# Fitting a minibinder to a rhodanese-like protein

The target is a rhodanese-like domain-containing protein from Pseudomonadota.

Target sequence: MNKLIITALTTLLAIGTSAAQAETDNLQMWDKMNEVTVQLEDGPFTITRVKTPPALIKGYLQPMVPAEGVTPVGEIELIQAIGQKDSLIVDMRMKDHVIQLGTIPGSINIPYTEVAMHMDQFGCAKKGEGWDCANATTKVYAFCNSSTCPQSPSGIRAMIREGYPANLIYYYRGGYQEWTIHGLTTVEGEL

The binder has 64 residues and starts as: MRRLRFANAEKRRAFRLKAHVTFDLYEHGYIDEDELWDLLRKYARMEGVKGVKSARDVEDFIRQ

The site spans the target's helical stretches around Met117 and from Pro150 to Glu162, along with nearby strands and loops bearing Tyr60, Tyr112 and Glu129. The binder meets it mainly through its first helix and the following loop.

All structures and outcomes here come from computer predictions of the interface, not from measurements. Each trial makes one or two replacements in the binder and is compared with the baseline, the best design so far.

## Along the first helix

Does changing aspartate 24 to glutamine and histidine 28 to tyrosine raise predicted binding? It doesn't; it lowers it. In the baseline, Asp24 forms a salt bridge with the target's Arg157 and a hydrogen bond with its Ser154, while His28 hydrogen-bonds to the target's Asp31. The variant cannot be placed reliably. Losing the negative charge may matter, but the replacements cannot be judged separately.

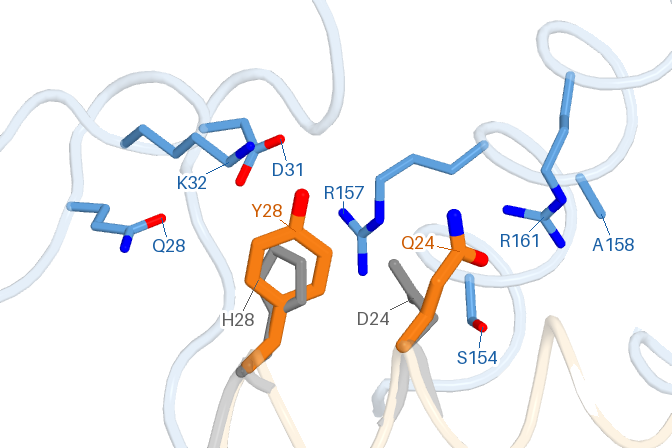
Aspartate 24 to glutamine and histidine 28 to tyrosine, overlaid on the baseline pose, with old side chains gray, new ones orange and target residues, including Asp31, Ser154 and Arg157, blue. Each close-up shows one of several predicted models, with close polar atoms joined by dashes; the description keeps to bonds found in a majority of the models.

How does arginine 16 to valine, paired with leucine 25 to alanine, rate for predicted binding? Harmful, most likely. Arg16 pairs with the target's Glu162, and Leu25 rests against its Tyr112 and Pro150. Removing both a charge and hydrophobic bulk leaves no dependable pose, and either loss could be responsible.

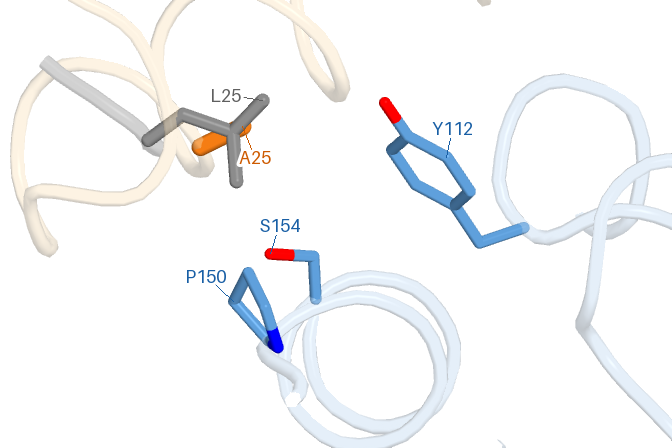
Leucine 25 to alanine, beside the target's Tyr112, Pro150 and Ser154.

After leucine 17 to arginine, does predicted binding go down? No, it stays about level. Arginine keeps leucine's contacts with the target's Ala116 and Met117, adding backbone hydrogen bonds and a salt bridge to its Glu162. However, the binder's Arg16 loses its own bridge to Glu162, and its Arg13 leaves the target's Trp131. The gains and losses appear to cancel, and leucine stays.

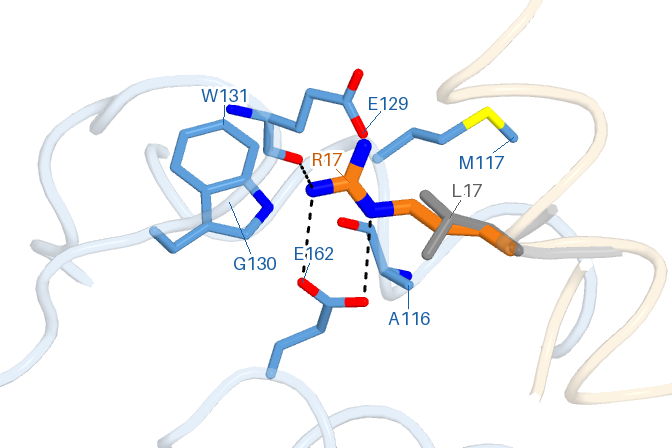
Leucine 17 to arginine, among the target's Ala116, Met117, Glu129 and Glu162.

What does leucine 25 to lysine do to complex formation? It is predicted to disfavor it. Leucine lies against the rings of the target's Tyr112 and Pro150, whereas the lysine variant has no convincing placement. A charged side chain probably suits this nonpolar patch poorly.

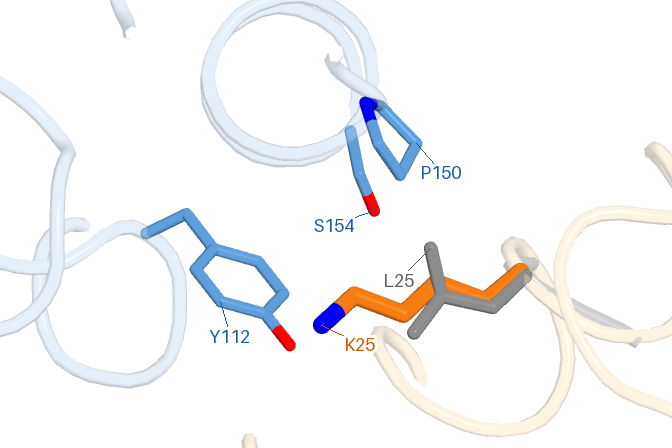
Leucine 25 to lysine, overlaid on the baseline pose near the target's Tyr112 and Pro150.

Could valine 21 to histidine boost binding? No, the prediction is for weaker binding. Val21 sits against the target's Tyr112, and with histidine the pose becomes uncertain. The ring may be too large or too polar for a spot that accommodates valine.

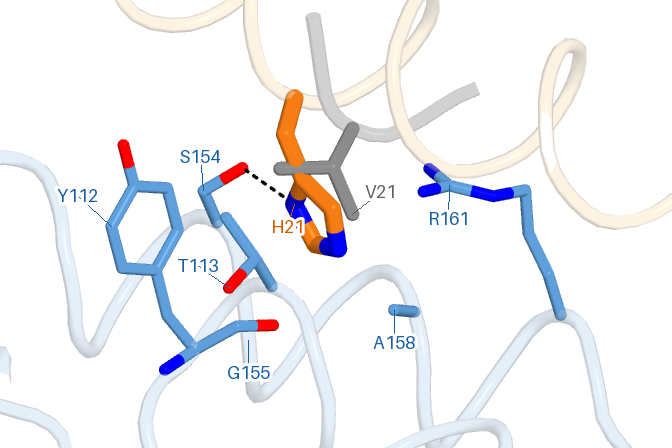
Valine 21 to histidine, near the target's Tyr112, Thr113, Ser154 and Ala158.

Does histidine 20 to serine, together with valine 21 to aspartate, raise predicted binding? It doesn't; binding falls. His20 originally leans on the target's Arg161 and Val21 on its Tyr112, but no reliable pose emerges for the variant. Both replacements at position 21 introduce polarity, suggesting a nonpolar preference, although the smaller serine could also contribute here.

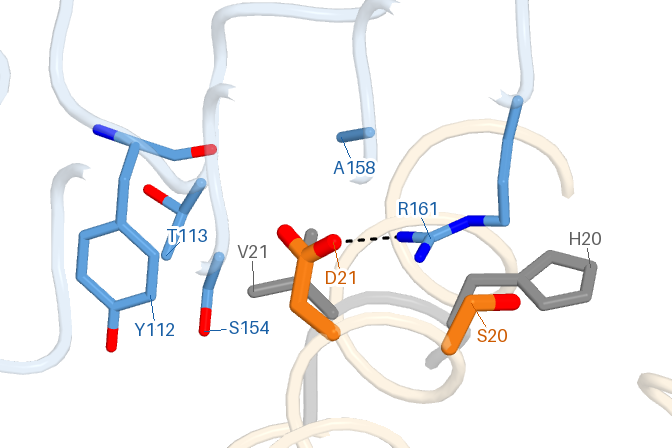
Histidine 20 to serine and valine 21 to aspartate, near the target's Tyr112, Ser154 and Arg161.

## The second helix and the target's Lys58

How does glutamate 35 to arginine rate? Neutral for predicted binding, most likely. The charge reversal removes a salt bridge with the target's Lys58, and the arginine finds no steady partner. The binder's Arg16 also loses its bridge to the target's Glu162. Neither pairing seems essential in this design, and the baseline is unchanged.

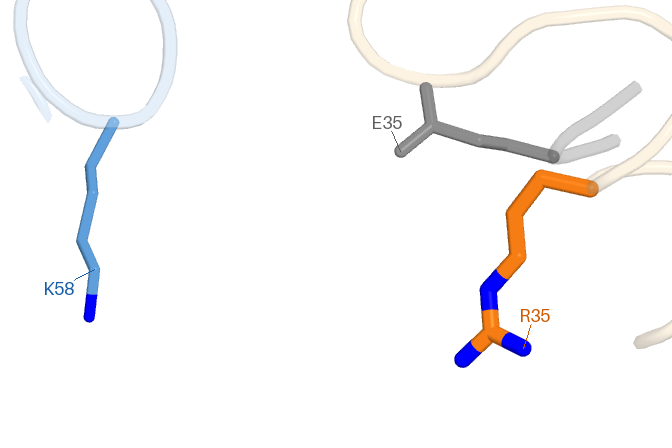
Glutamate 35 to arginine, beside the target's Lys58.

## Around the target's Met117 and Glu129

After arginine 13 to tryptophan, does predicted binding drop? No, it goes up instead. Arg13 lies against the target's Met117, Glu129 and Trp131 and hydrogen-bonds to the Glu129 backbone. Tryptophan preserves all of this and also reaches the target's Lys126, although the binder's Asp24 loses some packing against the target's Arg157. The broad ring plausibly covers this partly hydrophobic surface better. Trp13 joins the baseline.

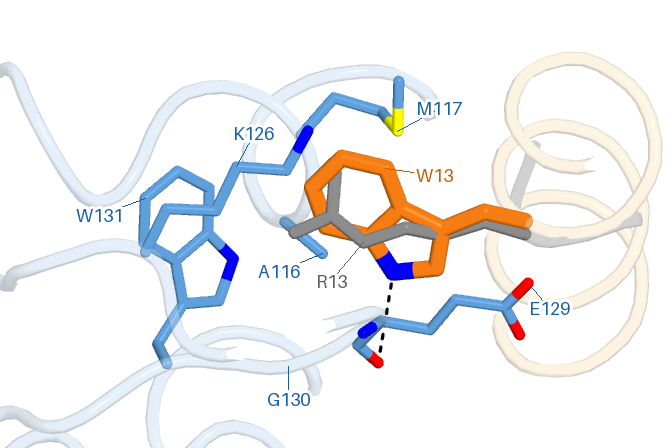
Arginine 13 to tryptophan, among the target's Met117, Lys126, Glu129 and Trp131.

How does arginine 12 to isoleucine affect complex formation? It is predicted to disfavor it strongly. Arg12 forms a salt bridge with the target's Glu129, which isoleucine cannot make, and the variant has no trustworthy pose. This charge pair appears to help hold the helix in place.

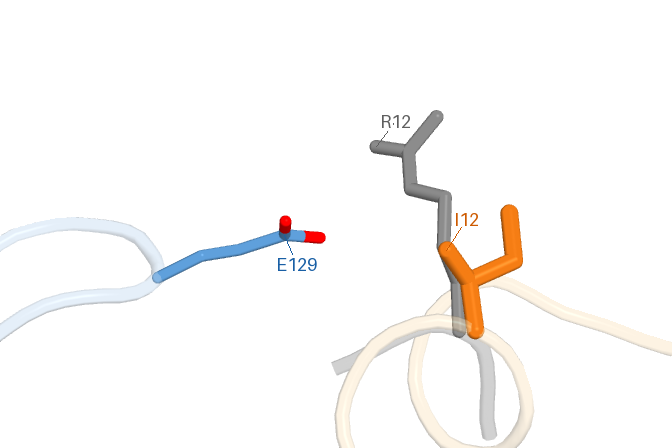
Arginine 12 to isoleucine, next to the target's Glu129.

Could alanine 14 to valine boost binding? No, predicted binding stays about level. Both side chains touch the target's Met117, and in the variant the binder's Lys18 reaches it too. The extra contact brings no clear benefit, so alanine remains.

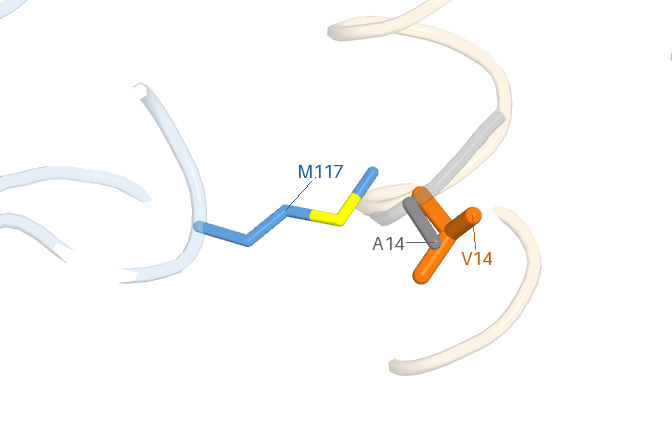
Alanine 14 to valine, beside the target's Met117.

Does leucine 17 to valine raise predicted binding? It does. Valine touches the same target residues, Ala116 and Met117, while the binder's Arg16 gains a salt bridge with the target's Glu129. A shorter side chain may let its neighbor settle more favorably, whereas the long arginine tried here seemed to compete with Arg16. Val17 is carried forward.

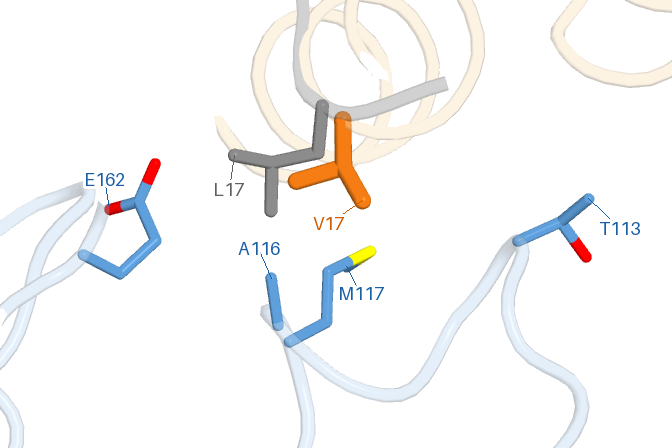
Leucine 17 to valine, near the target's Thr113, Ala116, Met117 and Glu162.

## Facing the target's Arg157 helix

How does histidine 20 to phenylalanine, with aspartate 32 to serine, rate for predicted binding? Beneficial, most likely. Histidine touches the target's Arg161, while phenylalanine spreads across its Arg157, Ala158 and Arg161, where a nonpolar ring can lie along the arginines' carbon chains. The binder's Arg12 also gains packing against the target's Glu129, and its Ile62 a backbone hydrogen bond with the target's Arg161.

Position 32, in the binder's loop, has no steady target contact before or after. That makes the ring a tempting explanation, but neither replacement is tested alone. Both enter the baseline.

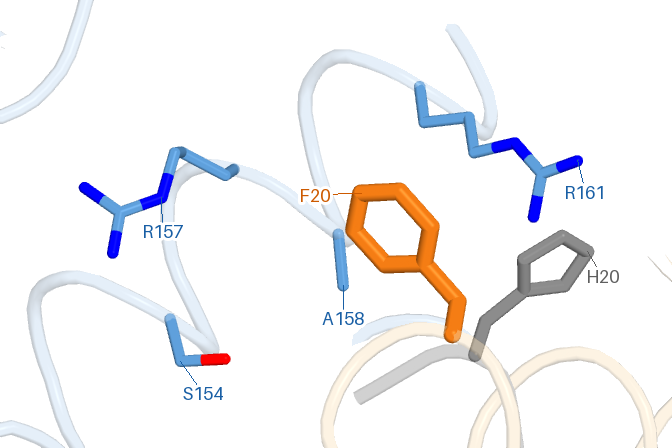
Histidine 20 to phenylalanine, against the target's Arg157, Ala158 and Arg161.

After aspartate 24 to asparagine, does predicted binding go down? Yes, sharply. Asparagine hydrogen-bonds to the target's Ser154 and Arg157, but cannot keep the salt bridge with Arg157. Elsewhere, the binder's Arg12, His28 and Tyr30 each lose contact of some kind. Because the side chains are so similar in shape, the missing charge is the likely cause, consistent with the earlier glutamine variant.

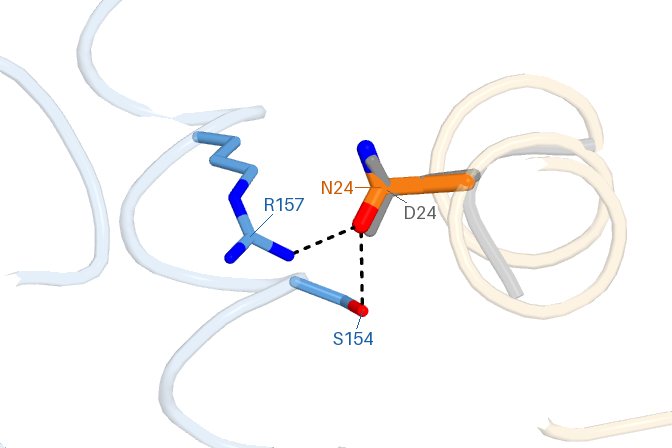
Aspartate 24 to asparagine, beside the target's Ser154 and Arg157.

## The target's Glu129 loop

What does arginine 16 to valine do to complex formation on its own? It is predicted to disfavor it heavily. In this baseline, Arg16 forms salt bridges with the target's Glu129 and Glu162 and hydrogen-bonds to the Glu129 backbone. Valine's side chain can do none of this, and the pose becomes unreliable. A long, positive side chain seems well matched to these acidic neighbors.

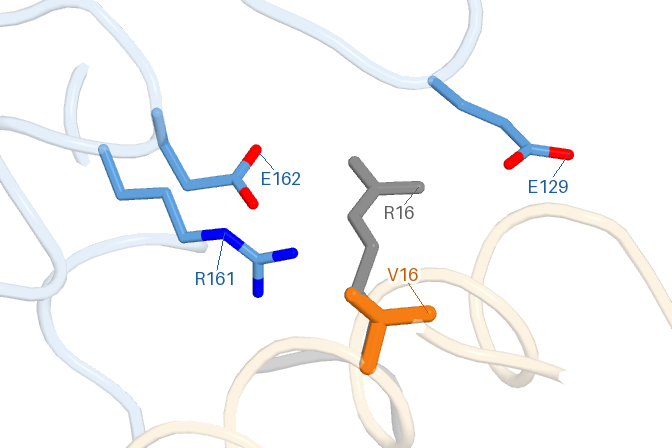
Arginine 16 to valine, overlaid on the baseline pose near the target's Glu129, Arg161 and Glu162.

Could alanine 9 to asparagine boost binding? No, it is expected to weaken it greatly. Alanine nestles against the target's Glu129, which asparagine only grazes. The binder's Arg12 loses its packing there, and its His28 loses the hydrogen bond to the target's Asp31. The larger, polar side chain may shift the helix, though the contacts do not fully explain so large a drop.

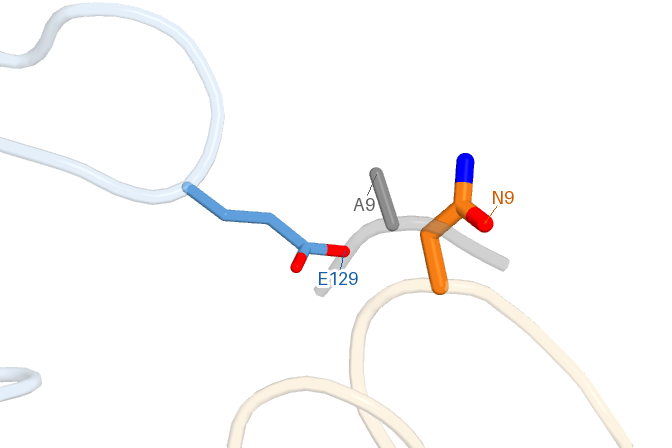
Alanine 9 to asparagine, next to the target's Glu129.

## The binder's loop

Does tyrosine 30 to leucine raise predicted binding? It doesn't; it lowers it. Tyrosine fits against the target's Tyr60, Gln62 and Pro150 and hydrogen-bonds to Gln62. Leucine keeps the Tyr60 and Pro150 contacts but loses Gln62 altogether, suggesting that hydrophobic bulk does only part of the job.

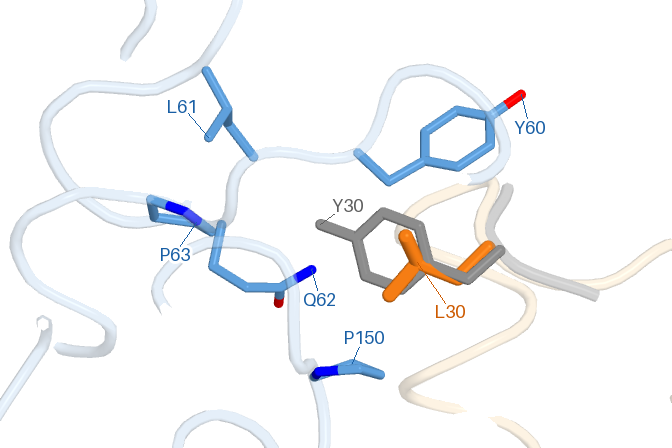
Tyrosine 30 to leucine, among the target's Tyr60, Gln62 and Pro150.

How does tyrosine 30 to lysine rate for predicted binding? Very harmful, most likely. With the ring gone from beside the target's Tyr60, Gln62 and Pro150, the binder cannot be placed with confidence. A flexible, charged chain probably sacrifices the nonpolar fit that leucine partly preserves.

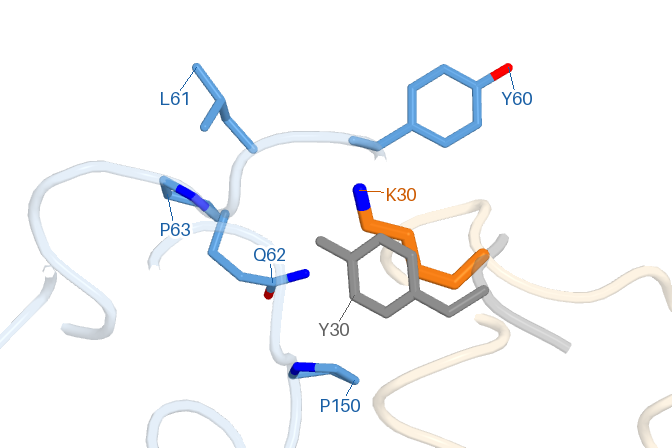
Tyrosine 30 to lysine, near the target's Tyr60, Gln62 and Pro150.

## What the target wants

The best design combines arginine 13 to tryptophan, leucine 17 to valine, histidine 20 to phenylalanine and aspartate 32 to serine. Its modelled interface is confident, and it is predicted to bind far better than the starting design.

Its sequence is: MRRLRFANAEKRWAFRVKAFVTFDLYEHGYISEDELWDLLRKYARMEGVKGVKSARDVEDFIRQ

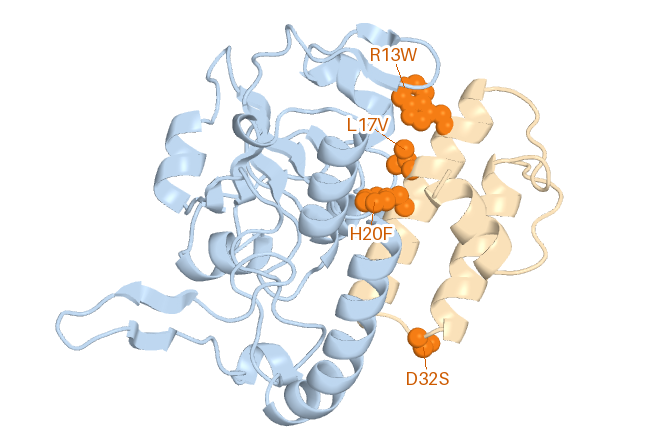
The whole final complex, with the target pale blue, the binder pale orange and side chains that differ from the start as orange spheres.

The predictions favor a first helix anchored by matching charges: arginines at binder positions 12 and 16 facing the target's Glu129 and Glu162, and aspartate at 24 facing its Arg157. Around the target's Met117, they favor tryptophan at binder position 13 and a compact valine at 17. Phenylalanine at 20 fits along the target's Arg157 and Arg161, though its benefit is seen only alongside serine at 32.

They also favor keeping the binder's Ala9 small, its Val21 and Leu25 nonpolar against the target's Tyr112, and its Tyr30 for both packing and a hydrogen bond to the target's Gln62. Binder positions 14 and 35 tolerate the replacements tried. The changes to avoid are neutralizing the anchoring charges, putting polar or charged side chains at 9, 21 or 25, and giving up the tyrosine at 30.